Side-chain changes in a minibinder against a DUF4367 protein

The target is a DUF4367 domain-containing protein from Cyanobacteriota: MAGNQLLKLGLIGLGMGNIVAGMPALAAPAPVFEPMIDELATSKFEIRLPTSIPADVELYPFSRPIHPGIHILTVGTTPECSGERCLAFNIVTIPEPNTWPTPEENRLTPLTPIVLGNGIQGYTAEARGFASVEWMQDGTLYILNYSTELLSFEDAIAMATSMAIEPPVSESQ

The starting binder is: MLTLEEVKERLRRIFEEYPGDIDAIFSVGMTVSRYIRAMLGRPPTKEEFEEIYRLYKEAKERRERR

Predicted structure:
């Protein structure tokens, strides 16, 4: 019969302990993405966004839902970036079935293994003013392609790590 | 899943309409095979990859002449 007193105390403690901010107290997506959060959250893709973008220029993101199996989020230094000169970075999201490609499938750029700040293993590559950070997480392949004129490798790793640590936009609300 | 011809059709439009993203993707190489694989539902053959890469190079040359 003593179990009823513990239930009363447990309810009070749970109510107060469980209401800290209502959301994870980690980090929101970078502010530049705010106008598109709801659109990305309802996408069929598990979109992940960086929490900060350490570039000293004004940025203009837009989403390109033009592929059946691929989502591209483009971030340019001009509002309607259509060429490589204005591309700051993009985020490619691919529901990848299960495996890294073989060397025969990758004909242009050798990959260098890396580990993200949260311990996820991935790859990086660099060529002609661009580089990438790639990793697989929960059945999805993420590729951050970035301008090496605007972002350092360390910047890109920090961005990719924040994408991997934070939940997909569809789960964050 | 798309057939190779459907993949080529989509890529022709993309190569002309969104060259910045495609140049970044093709510059890093690895993404190209993943891009094709995602649309086909299988890895491309060597011949399929080379054919798609030629389409990209032709589109890029046309852009750069303008």
């Amino acid at each position: 019969m003593a179990g009823n007193q513990l239930l009363k105390l447990g309810l009070i403690g749970l109510g107060m302990g469980n209401i800290v901010a209502g959301m994870p107290a980690l980090a929101a997506p970078a502010p530049v993405f705010e106008p598109m959060i709801d659109e990305l959250a309802t996408s069929k893709f598990e979109i992940r966004l960086p929490t900060s973008i350490p570039a000293d220029v004004e940025l203009y993101p837009f989403s390109r839902p033009i592929h059946p199996g691929i989502h591209i989020l483009t971030v340019g230094t001009t509002p309607e970036c259509s060429g490589e000169r204005c591309l700051a970075f993009n985020i490619v999201t691919i529901p990848e079935p299960n495996t890294w490609p073989t060397p025969e499938e990758n004909r242009l750029t050798p990959l260098t293994p890396i580990v993200l700040g949260n311990g996820i293993q991935g790859y990086t590559a660099e060529a002609r003013g661009f580089a990438s950070v790639e990793w697989m997480q929960d059945g999805t392949l993420y590729i951050l392609n970035y301008s090496t004129e605007l972002l350092s490798f360390e910047d890109a790793i920090a961005m990719a790590t924040s994408m991997a640590i934070e939940p997909p936009v569809s789960e964050s609300q | 899943m798309l057939t190779l011809e459907e993949v080529k059709e989509r890529l022709r439009r993309i190569f002309e309409e969104y060259p910045g993203d495609i140049d970044a993707i093709f510059s890093v190489g690895m993404t190209v095979s993943r891009y094709i694989r995602a649309m086909l539902g299988r890895p491309p053959t060597k011949e399929e990859f080379e054919e798609i890469y030629r389409l990209y190079k032709e589109a890029k040359e046309r852009r750069e002449r303008r």

All structures and binding outcomes here are computed predictions, and none has been checked by experiment.

Q: What does D23H, in the binder's second helix, do to the starting design?

A: The design is predicted to bind worse. Aspartate only grazes target E84, and with histidine the binder cannot be placed reliably, so contacts offer no explanation.

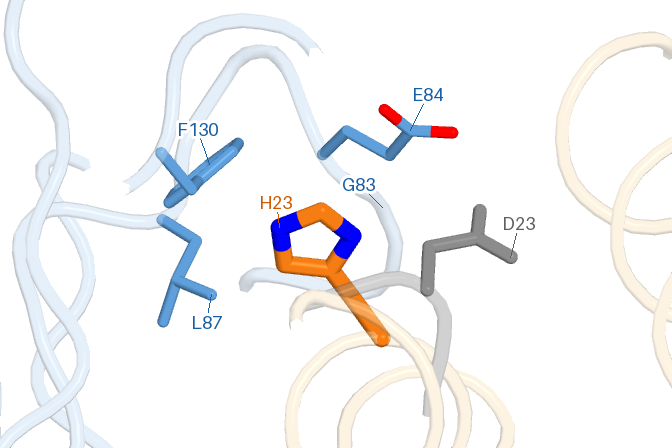
D23H near target G83 and E84, with the old side chain gray, the new one orange and target residues blue. These views use one predicted model apiece and draw its polar contacts as dashes; the text counts only contacts that most of the models share.

Q: How does A38L, in helix 3, compare with the start?

A: Predicted binding is essentially unchanged. Alanine hardly reaches target I94, whereas leucine rests against target H67 and I70. The binder shifts and its I14 leaves target H67, so gains and losses may cancel. The start remains the running best.

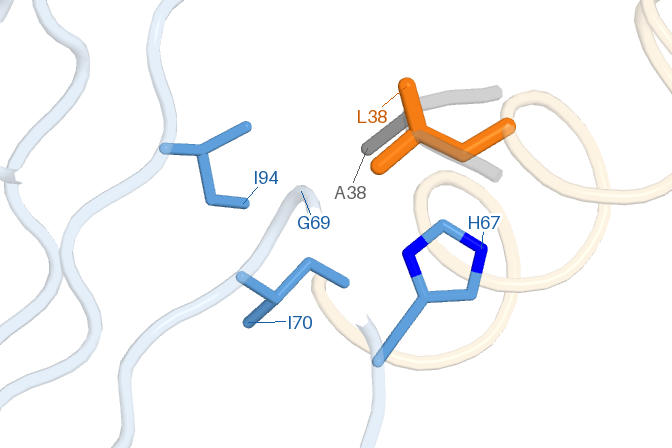
A38L beside target H67, I70 and I94.

Q: What about V28I, in the loop after helix 2?

A: Predicted binding stays about level, and the change is not kept. Valine skims target S132 and N145, while the larger isoleucine packs against target A131 and S132. Binder P43 loses target E105, possibly offsetting the added packing.

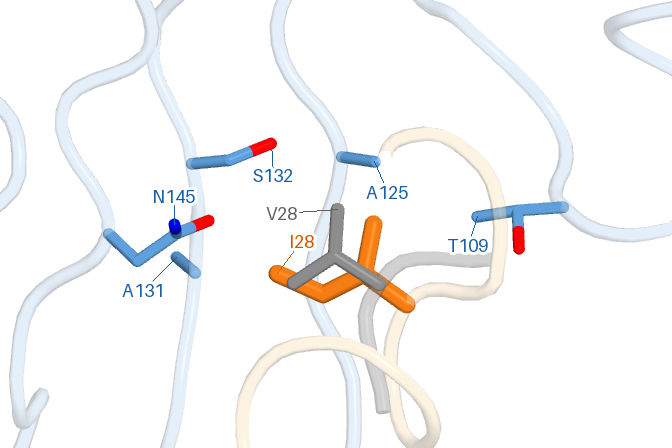
V28I with target A131, S132 and N145.

Q: Does D21E, which lengthens an acid in helix 2, matter?

A: This design is predicted to bind better and becomes the running best. Both acids form a salt bridge with target R64. Glutamate gives up a hydrogen bond to target T74 but lies against target F62 and I66. Its extra methylene probably lets it reach this hydrophobic patch while keeping the charge pair.

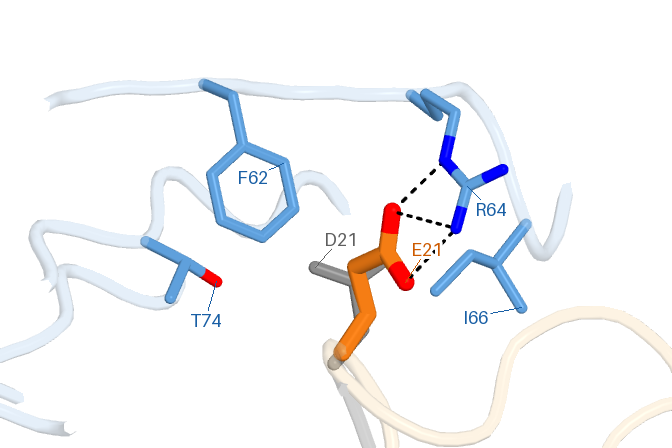
D21E with target F62, R64, I66 and T74, the old binder overlaid on the new pose.

Q: With E21 in place, how does D23S fare?

A: Predicted binding is reduced. Binder D23 now sits against target G83, while the shorter serine only brushes target G83 and E84. Serine may be too small to fit closely against this loop.

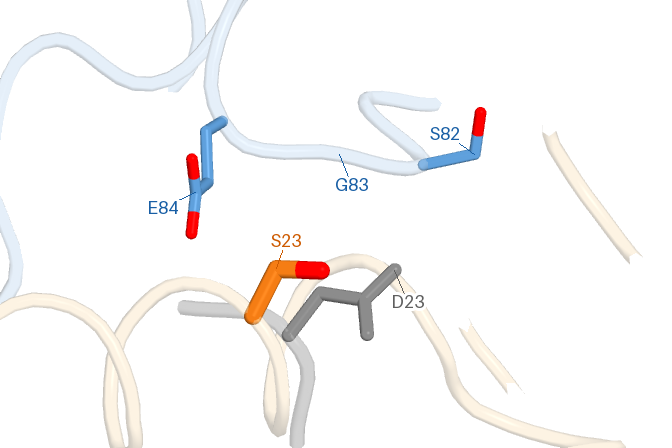
D23S beside target S82, G83 and E84.

Q: What follows from E21D/A24I, both in helix 2?

A: The pair is predicted to bind more weakly. Aspartate keeps target I66 but loses target F62 and the R64 salt bridge. Isoleucine adds target T74 and G83 to alanine's contact with target L87, and the binder moves. Either change could be responsible.

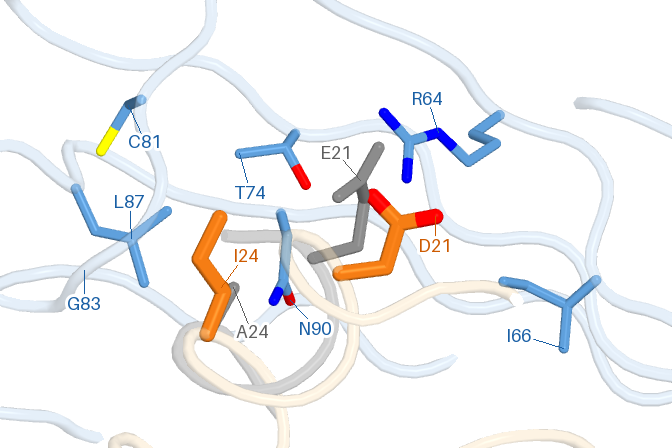
E21D/A24I with target R64, I66, T74 and L87.

Q: And D23F/A24E, in the same helix?

A: Predicted binding is greatly reduced. The original residues lie against target G83 and L87, and the variant has no dependable modelled placement. Bulk against the loop or a charge beside leucine could be costly, but the effects are not separated.

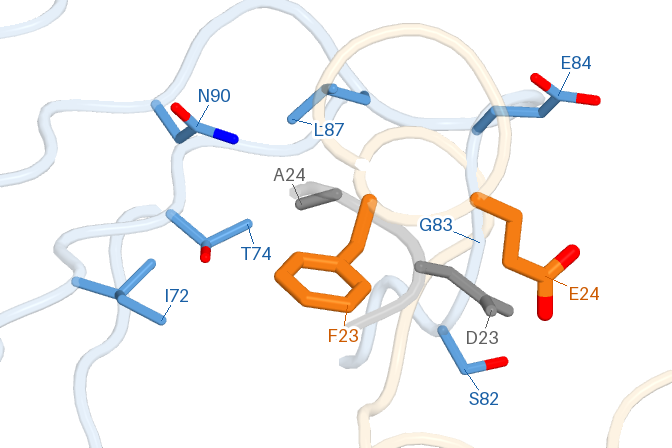
D23F/A24E overlaid on the earlier pose, near target G83, E84 and L87.

Q: What does S33N do in helix 3?

A: It is predicted to bind worse. Serine lightly touches target E105, L108 and T109, and asparagine only skims E105 and L108. Farther off, binder I25 loses target V92 and binder T31 loses target I143, suggesting an indirect cost.

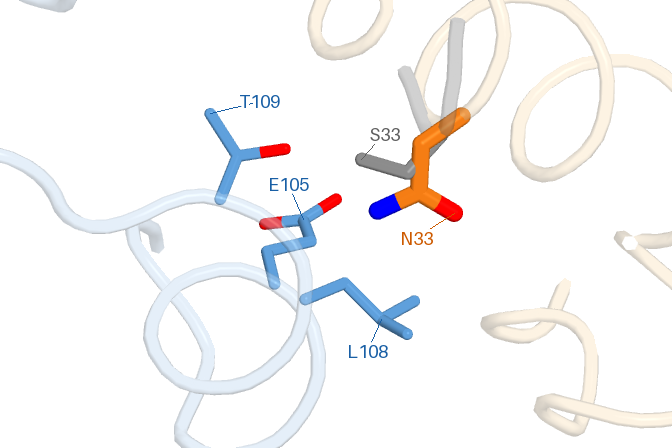
S33N near target E105, L108 and T109.

Q: How does the charge reversal E21K fare?

A: The design is predicted to bind far more weakly. Glutamate pairs with target R64 and packs against target F62 and I66, whereas lysine yields no trustworthy complex. Repulsion between lysine and the arginine is a likely cause.

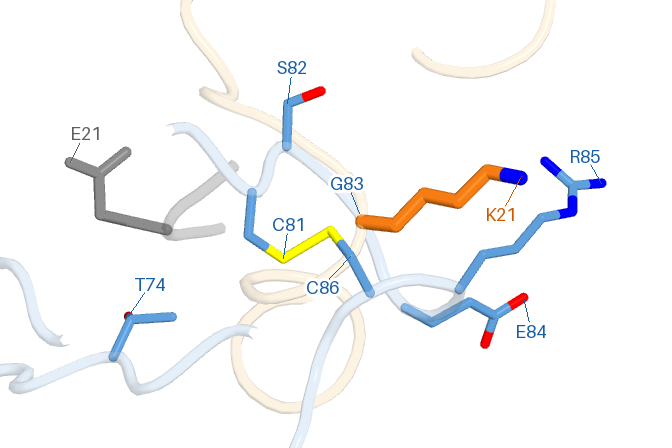
E21K overlaid on the earlier pose, with target T74, C81 and E84.

Q: What happens with P43E, in the loop after helix 3?

A: Predicted binding is reduced. Proline rests on target E104 and E105, while glutamate meets target P103 and hydrogen-bonds to target T99 and N106. The binder shifts, and its R37 loses salt bridges to target E96 and E105. Another acid may suit this acidic surface poorly.

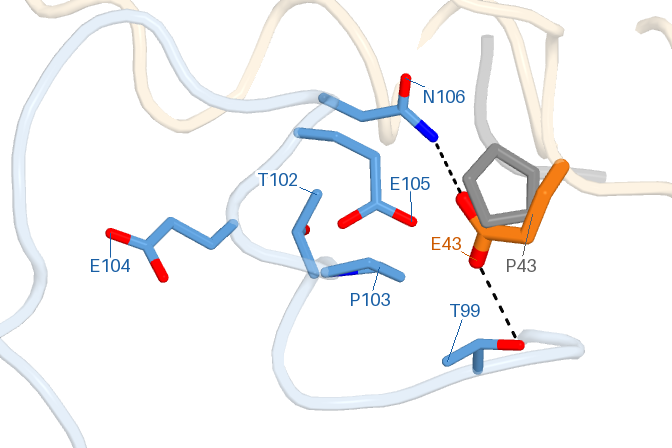
P43E among target T99, P103, E105 and N106.

Q: How does R34S/P43L, in helix 3 and the following loop, compare?

A: It is predicted to bind worse than the running best. Arginine lies along target W100, E105 and L141, hydrogen-bonds to target T109 and pairs with target E134. Serine makes only glancing contacts, as does leucine in place of proline. Losing the arginine plausibly matters, though neither change is tested alone.

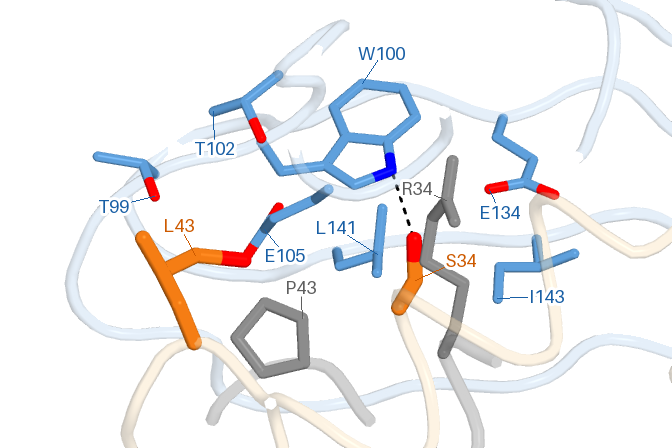
R34S/P43L with target W100, E105, E134 and L141.

Q: What is the effect of G20Q, early in helix 2?

A: The design is predicted to bind more weakly. Glycine scarcely meets target C81, S82 and G83, whereas glutamine packs against target F62, C81 and S82 and hydrogen-bonds to target R64. Distant losses may outweigh this, as binder K46 leaves target L108 and binder K60 leaves target E84.

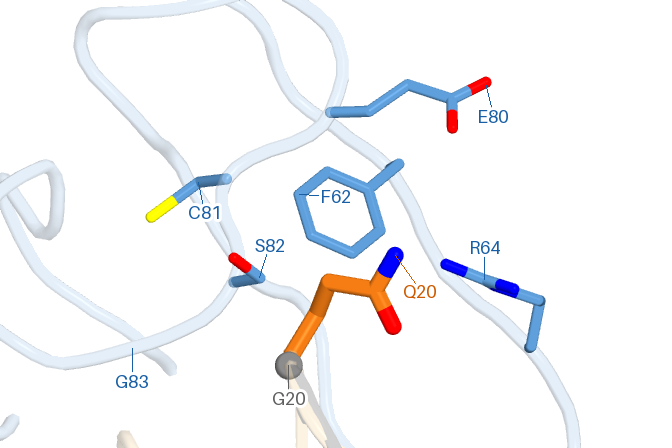
G20Q beside target F62, R64, C81 and S82.

Q: What does trimming a loop side chain with V28A do?

A: Predicted binding is reduced. In the running best, valine contacts target F130 and N145, and alanine retains only F130. Since isoleucine is tolerated in the starting design, this site seems to need at least valine's bulk.

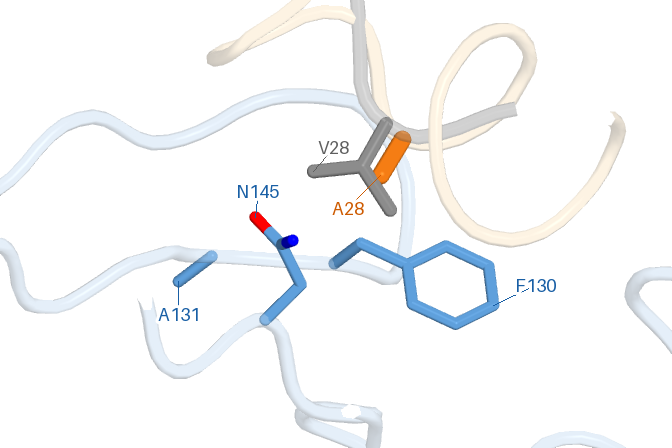
V28A with target F130, A131 and N145.

Q: How about P44N/K46Q, where the loop enters helix 4?

A: This pair is predicted to bind worse. Lysine leans on target L108, which proline also grazes, while both replacements meet target N106 instead. Losing hydrophobic contact with the leucine may matter, but each change's share is unknown.

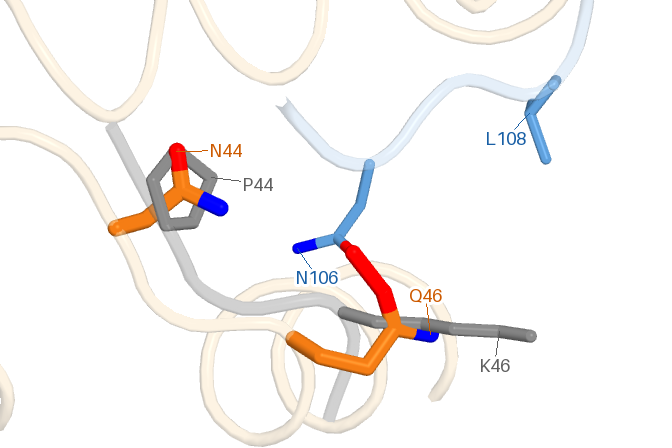
P44N/K46Q near target N106 and L108.

Q: What comes of R34W/E64W, in helices 3 and 4?

A: The design is predicted to bind far worse. Binder W34 still packs against target W100 and L141, but lacks arginine's salt bridge to target E134 and hydrogen bond to target T109, and the binder shifts. Binder position 64 goes from no stable contact to brushing target E84. R34W is the likelier cause, although it is not isolated.

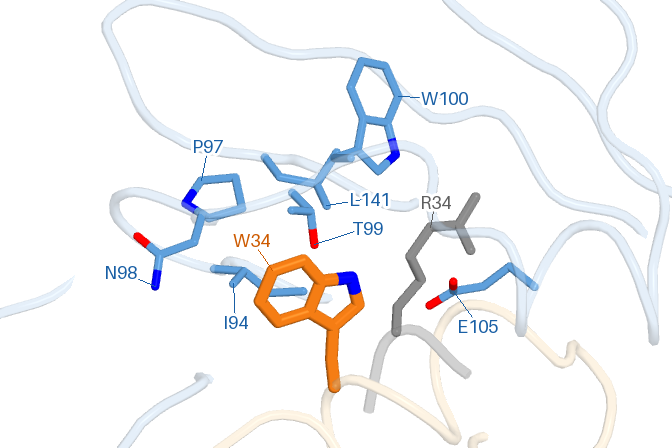
R34W among target I94, P97, W100 and L141.

Q: Does M30I, in helix 3, make a difference?

A: Predicted binding is reduced. Methionine stretches across target T109, A125, E126 and A127, whereas isoleucine meets only target L111. Binder R37 also loses target E96, and binder K46 loses target L108. A side chain branched close to the backbone may fit this helical site poorly.

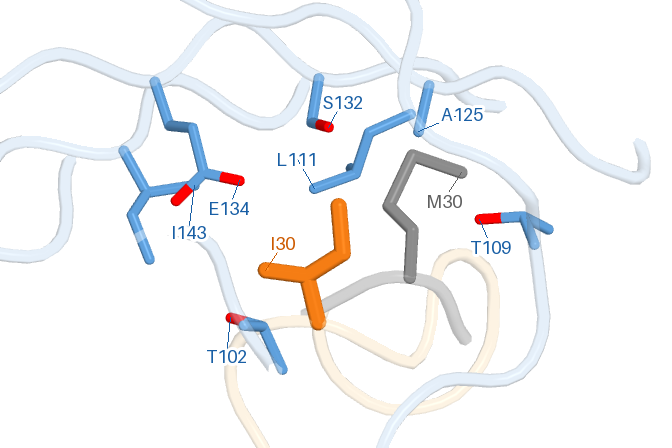
M30I with target T109, L111 and A125.

Q: How does R10K/G20A, in helices 1 and 2, fare?

A: It is predicted to bind more tightly, and both changes join the running best. Lysine loses arginine's hydrogen bond to target H67 and finds no steady partner. Alanine settles against target C81 and S82, which glycine hardly reaches. A methyl group may fill that gap and steady the helix, but the credit belongs to the pair.

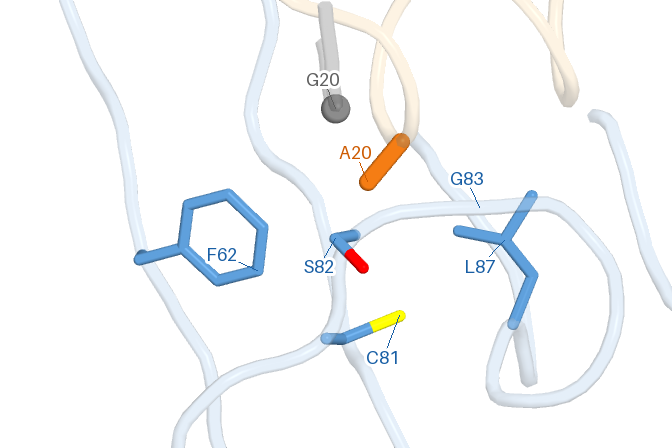
G20A beside target C81, S82 and G83.

Q: On that background, what does M30S do?

A: Predicted binding is improved, and the change is kept. Methionine here spreads over target L111, Y123, A125, E134 and their neighbors, with a backbone hydrogen bond to target T109. Serine retains only target L111, the same partner isoleucine has, so contacts do not explain the gain. A small polar side chain may simply be easier to accommodate.

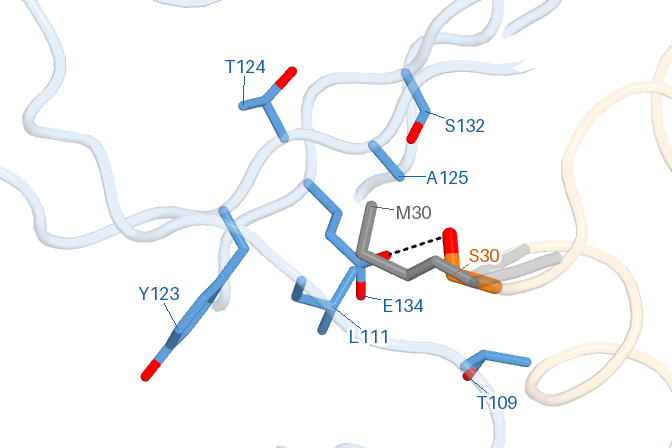
M30S with target T109, L111, Y123 and E134.

The best design overall, R10K/G20A/D21E/M30S, is predicted to bind far better than the start: MLTLEEVKEKLRRIFEEYPAEIDAIFSVGSTVSRYIRAMLGRPPTKEEFEEIYRLYKEAKERRERR

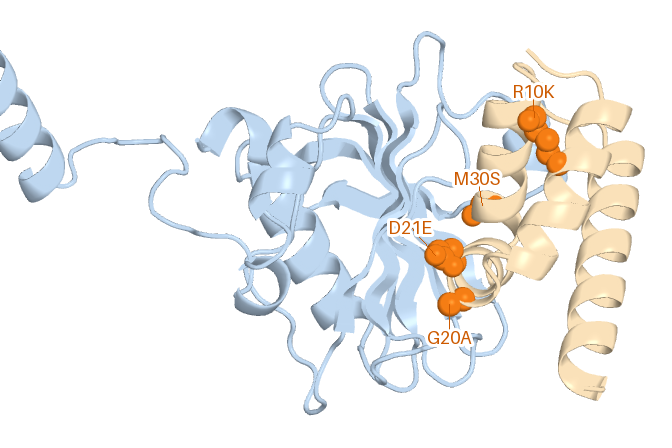
The final complex, with the target pale blue, the binder pale orange and R10K/G20A/D21E/M30S as orange spheres.

The predictions favor an interface carried mainly by binder helices 2 and 3. In helix 2, they favor glutamate at 21, pairing with target R64 while reaching target F62 and I66, and aspartate at 23 against target G83 and E84. Alanines at 20 and 24 fit against target C81 and L87 respectively, though the evidence for both comes from paired changes. Loop position 28 suits valine or isoleucine.

In helix 3, the predictions prefer serine at 30 and 33, with arginines at 34 and 37 facing the target acids E96, E105 and E134. Binder P43 and K46 extend the interface to target E105 and L108.

They disfavor a positive charge at binder position 21, glutamine at 20, alanine at 28, isoleucine at 30, an acid at 43 and the tested replacements of D23 and, less certainly, R34. Extra contact at one position does not ensure better predicted binding, particularly when salt bridges elsewhere are lost.